Side-chain preferences of a nanobody against a bacterial carrier domain-containing protein

The target was a bacterial carrier domain-containing protein, or possibly one domain of it: MTTNDWTRAQLVECVLESVRQLLAVGADFNPQSDLVAAGLDSLAVTQLMLAIEERTGIWVDESRLTPDNLRSAETLAACVYEQLADG

The starting binder was this nanobody, numbered sequentially rather than by an antibody scheme: EVQLAESGGGLVEPGGSLRLSCAASGRGLLIVIMGWGRQAPGKQRELVATIDILEKIEYVDSVKGRFTISRDNAKNTVYLQMNSLKPEDTAVYYCNAKTYGRGRGGYESWGQGTQVTVSS

All structures and binding outcomes were predicted, not measured.

The first trial, L30→M/Y100→G, altered the binder's CDR1 and CDR3 loops, where L30 had touched target T46 and W59, and Y100 had touched these and target L50. Against the starting design, the predicted binding outcome was a loss. M30 additionally reached target V45, M49 and L65, but G100 only grazed T46. Removing the tyrosine side chain probably cost more than methionine could return, although the replacements were not separated.

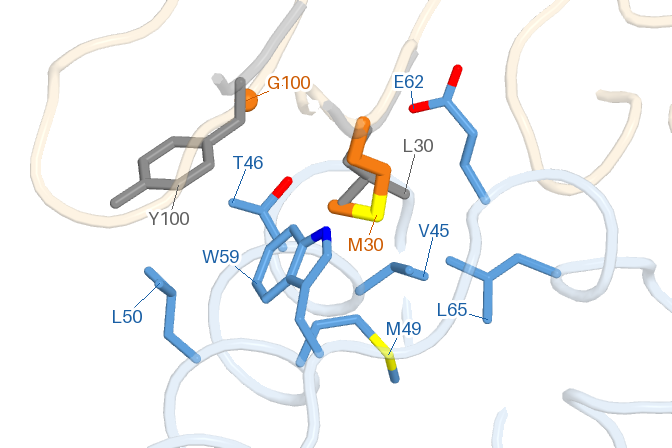
L30→M/Y100→G near target T46, M49, L50 and W59, with old side chains in gray, new ones in orange and target residues in blue. Throughout, dashed lines are the polar contacts of just the one model drawn; some don't hold up in repeat predictions, and the text doesn't count them.

In G28→L/R102→T, G28 of CDR1 had skimmed target W59, while R102 of CDR3 had rested on W59 and formed a salt bridge with target E53. Predicted binding was reduced, and the starting design remained the running best. L28 added no real contact, and T102 touched E53 without pairing charges or reaching W59. Threonine probably lacked both the length and the positive charge that suited this site.

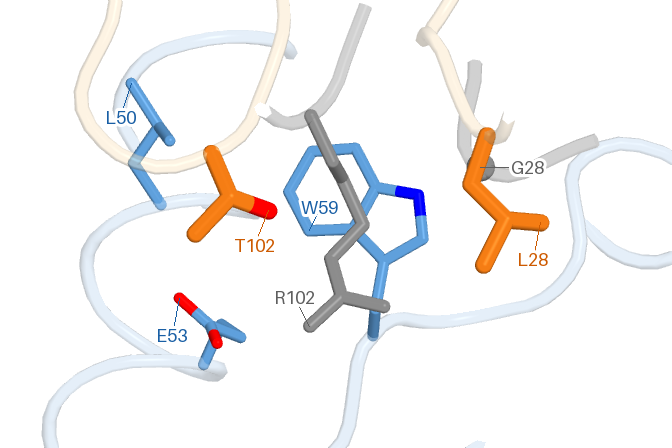
G28→L/R102→T near target L50, E53 and W59.

V32→Y/D52→Q/I53→Q changed CDR1 and CDR2 residues that had all touched target S42, with I53 also meeting target V45 and L65. The prediction read as a large loss in affinity, and the variant was dropped. It could not be placed reliably on the target, so its contacts offered no explanation. Crowding around S42 and the loss of a hydrophobic isoleucine were both possible causes.

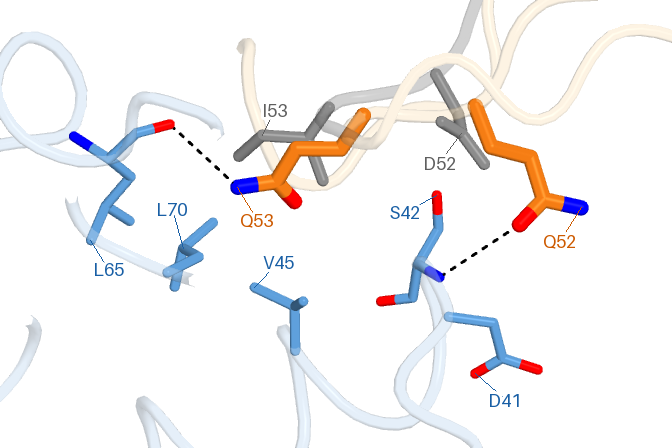
D52→Q/I53→Q near target S42, V45 and L65.

L30→I changed only the CDR1 leucine that lay against target T46 and W59. Swapping it in was predicted to make a stronger binder, which became the running best. I30 kept both contacts and added target M49 and L65, although binder N76 lost its hydrogen bond to target E62. Because isoleucine matches leucine in size but branches closer to the backbone, the gain probably came from a better fit to this hydrophobic patch.

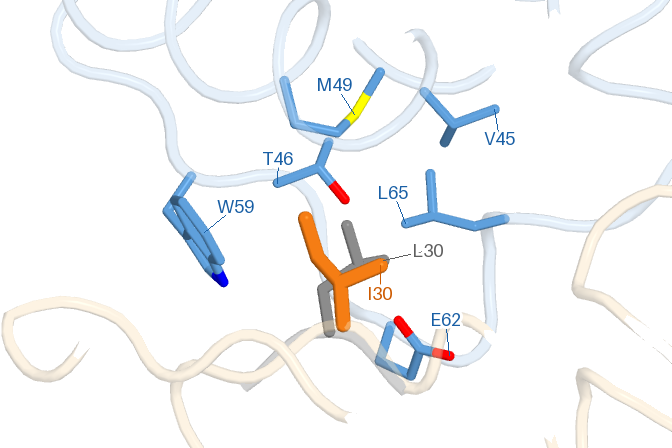
L30→I near target T46, M49, W59 and L65.

In L29→I/G101→I, L29 of CDR1 had touched target E62, and G101 of CDR3 had made no consistent contact. Relative to the running best, the pair was predicted to favor complex formation, and both replacements were carried forward. I29 still touched E62 and I101 found no stable partner, so the contacts did not explain the gain. Branched side chains may have restrained the loops, but neither replacement could be credited alone.

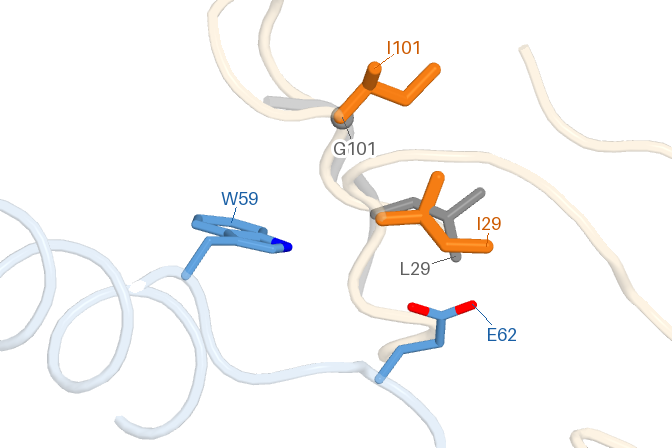
L29→I/G101→I near target W59 and E62.

I31→S replaced a CDR1 residue that had no lasting contact with the target. The computed binding outlook was about neutral, and the running best kept I31. S31 hydrogen-bonded to target E62 through both backbone and side chain, and binder N76 regained its bond there. Meanwhile, binder I29 left E62 and binder I30 left target T46. The new bonds, which must compete with water, may have merely offset the lost packing.

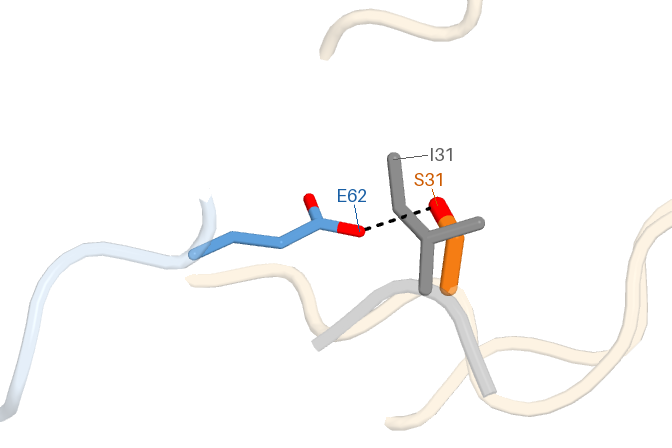
I31→S beside target E62.

G26→D/D52→A/R102→Y spanned all three binder loops. G26 had brushed target E62, D52 had touched target S42, and R102 had engaged target E53 and W59. Compared with the running best, the predicted outcome was a large loss, and nothing was kept. The nanobody adopted a different pose, with A52 on target E62, Y102 on target D34 and D26 without a regular partner. Losing the salt bridge may have helped unseat the original arrangement.

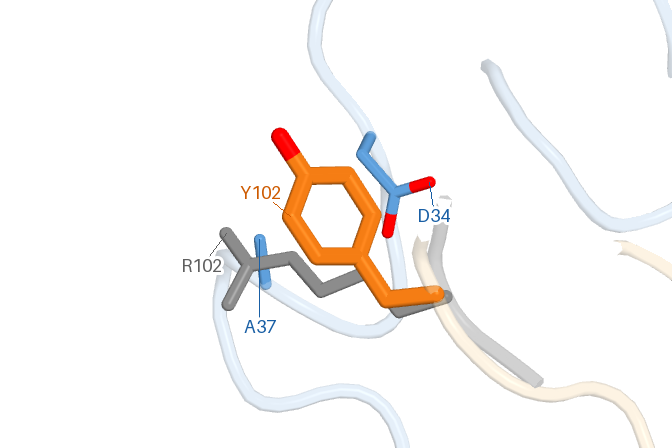
R102→Y near target D34 and A37, with the old binder laid onto the new pose.

In I30→G/Y100→I/R102→Q, all three binder residues had touched target W59. I30 had also met target T46, M49 and L65, Y100 had met target T46 and L50, and R102 had paired with target E53. Predicted binding was sharply reduced, leaving the running best unchanged. No dependable pose emerged, so any explanation was tentative, but disturbing these partners of W59 together plausibly removed much of the binder's support.

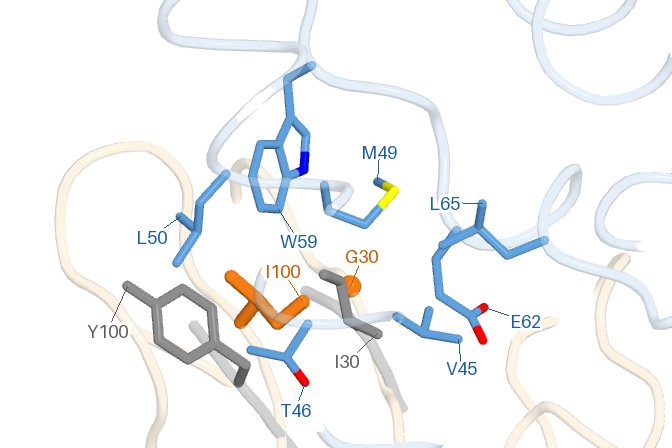
I30→G/Y100→I near target T46, M49, L50, W59 and L65.

In G26→Y/I29→L/Y100→A, binder G26 had grazed target E62, I29 had rested against it, and Y100 had covered target T46, L50 and W59. The prediction pointed to a large loss in affinity, and the variant was set aside. Its position on the target was too uncertain to assign contacts. Leucine had been tolerated at position 29 in the starting design, which cast more suspicion on the shortened residue 100 or the added bulk at 26.

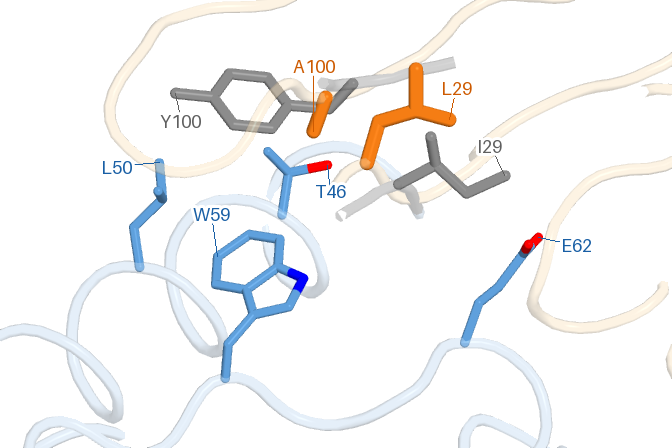
I29→L/Y100→A near target T46, L50, W59 and E62.

V32→T exchanged a methyl group for a hydroxyl on a CDR1 residue that touched target S42. The swap was expected to leave a roughly equal binder and was not retained. T32 made only glancing contact with target S42 and T46. Threonine's similar shape probably made it tolerable, while its hydroxyl found no evident use.

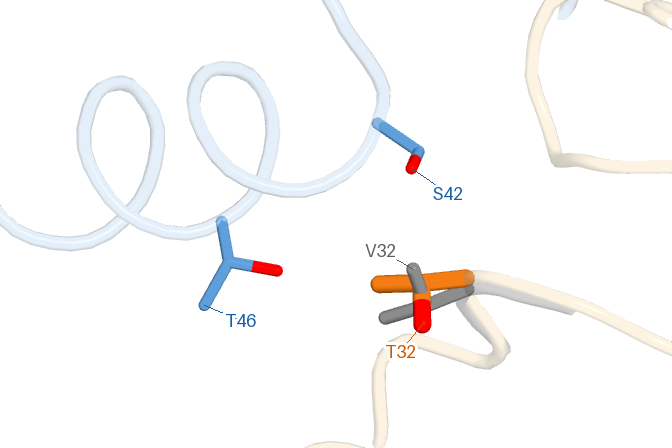
V32→T near target S42 and T46.

In V32→I/Y100→L/G106→L, binder V32 had touched target S42, Y100 had lain over target T46, L50 and W59, and G106 of CDR3 had lacked a steady partner. In the model, the combination favored complex formation relative to the running best, which it replaced. I32 reached T46 as well as S42, L100 kept the tyrosine's partners, and L106 brushed T46. Binder I30 and I31 settled against target E62, the latter with a backbone hydrogen bond, while binder I29, I30 and I53 lost target E62, T46 and S42, respectively. Aliphatic side chains may have fitted better around T46, but no replacement was isolated.

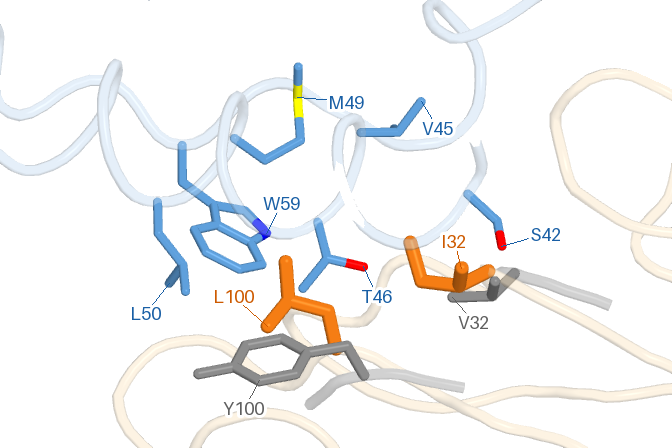
V32→I/Y100→L near target S42, T46, L50 and W59.

In I32→L/L100→H/R102→M, binder I32 had touched target S42 and T46, and L100 had touched target T46, L50 and W59. R102, besides engaging target E53 and W59, had by now formed a hydrogen bond to the backbone of target G57. The predicted binding outlook was strongly negative, and the running best stood. L32 retained only S42, H100 only T46 and M102 only W59. Histidine was probably too polar for the hydrophobic patch, and methionine could imitate arginine's nonpolar stem but not its charged tip.

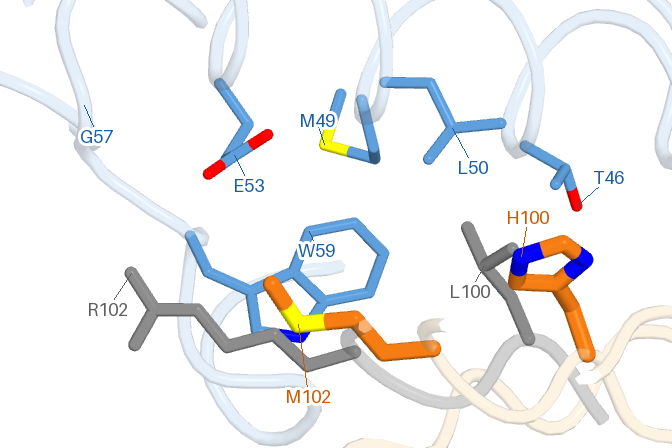
L100→H/R102→M near target T46, L50, E53, G57 and W59.

I30→L restored the original CDR1 residue, where isoleucine now touched target M49, W59, E62 and L65. With the running best as the comparison, the predicted outcome was a loss, so I30 stayed. L30 kept the other partners but lost W59, and binder I32 slipped away from target T46. Leucine had reached W59 in the starting design while missing M49 and L65, which suggested that isoleucine was better shaped to span all of them.

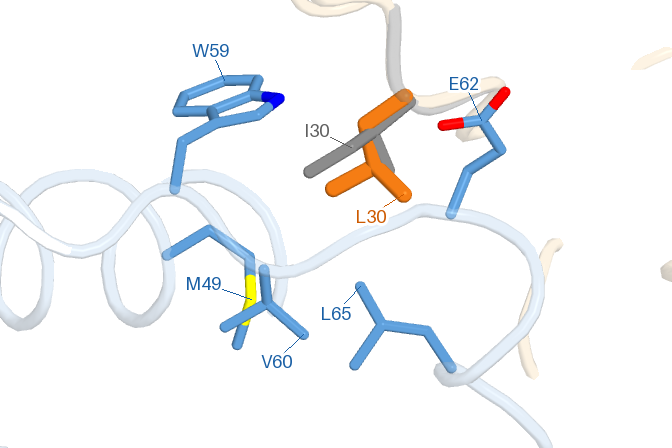
I30→L near target M49, W59, E62 and L65.

In D52→Y/L100→F/I101→P, binder D52 had touched target S42, L100 had rested on target T46, L50 and W59, and I101 had lightly met W59. Modelled binding was greatly reduced, and the replacements were discarded. Without a trustworthy pose, the contacts gave no reason. Since tyrosine had been accommodated at position 100, an aromatic ring there seemed an insufficient explanation. Bulk at 52 or proline's constraint on CDR3 may have contributed.

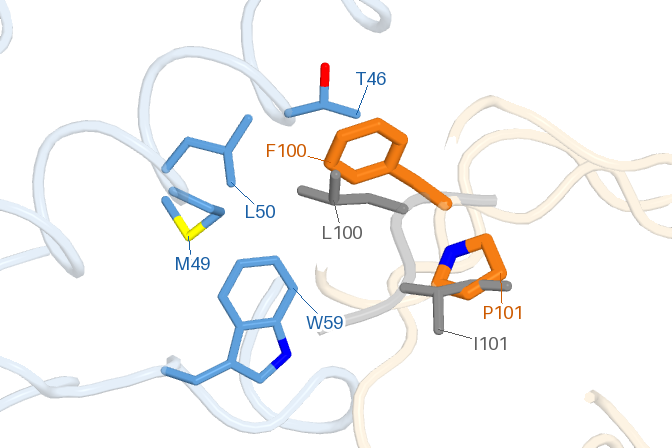
L100→F/I101→P near target T46, M49, L50 and W59.

In I33→V/L100→N/L106→G, I33 of CDR1 and L106 of CDR3 had skimmed target S42 and T46, respectively, while L100 had covered target T46, L50 and W59. The computed result read as a large loss in affinity, and the running best was retained. The pose shifted, N100 touched only T46, V33 and G106 had no persistent contacts, and binder R102 lost its bond to target G57. Polar asparagine was probably a poor partner for L50 and W59, though the other replacements may have shared the cost.

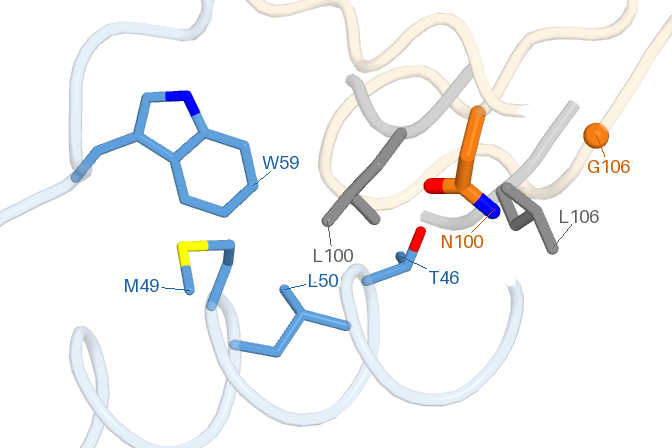
L100→N/L106→G near target T46, M49, L50 and W59.

L54→W enlarged a CDR2 residue that sat among target V36, L40, D41, V45 and L70. This swap was predicted to leave a much weaker binder and was not kept. W54 lost D41 but reached target P67 and hydrogen-bonded to the backbone of L40. Elsewhere, binder D52 lost target S42, binder I53 lost target L65, and binder R102 lost its bond to target G57. The indole was probably too large to fit without displacing its neighbors, a cost that its new hydrogen bond did not repay.

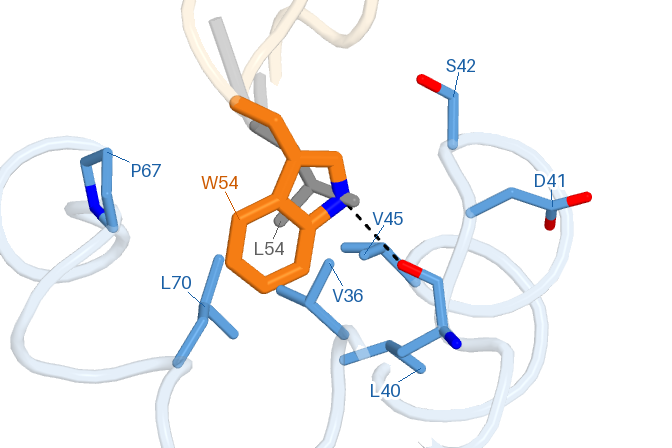
L54→W near target V36, L40, D41, V45, P67 and L70.

The best design overall carried L29→I/L30→I/V32→I/Y100→L/G101→I/G106→L. Its interface was modelled with confidence, and it was predicted to bind far better than the starting nanobody.

Its sequence was: EVQLAESGGGLVEPGGSLRLSCAASGRGIIIIIMGWGRQAPGKQRELVATIDILEKIEYVDSVKGRFTISRDNAKNTVYLQMNSLKPEDTAVYYCNAKTLIRGRGLYESWGQGTQVTVSS

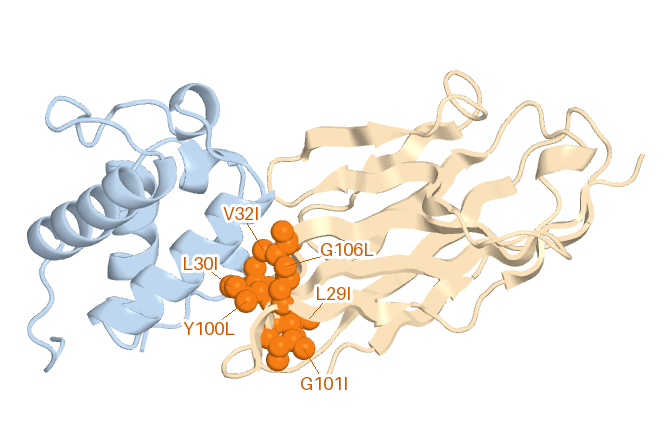
The whole final complex, with the target in pale blue, the binder in pale orange and side chains that differ from the start as orange spheres.

Taken together, the predictions favored medium-sized aliphatic side chains against the target's hydrophobic surface. The clearest evidence came from single replacements: binder position 30 preferred isoleucine to leucine against target M49, W59 and L65, and position 54 strongly preferred leucine to tryptophan among target V36, L40, V45 and L70. At binder position 100, leucine or tyrosine covered target T46, L50 and W59, and at 102, arginine both paired with target E53 and lay against W59. Every other residue tried at those two positions accompanied a predicted loss, though always alongside other replacements.

Around this core, the favored design placed binder I32 and D52 against target S42, binder I53 against target V45 and L65, and the backbone of binder I31 against target E62. Adding a hydroxyl at 31 or 32 brought no predicted benefit. The predictions argued against tiny or small polar residues at 100, removal of the charge at 102 and added bulk in CDR2, and they gave little reason to trade existing packing for a new hydrogen bond.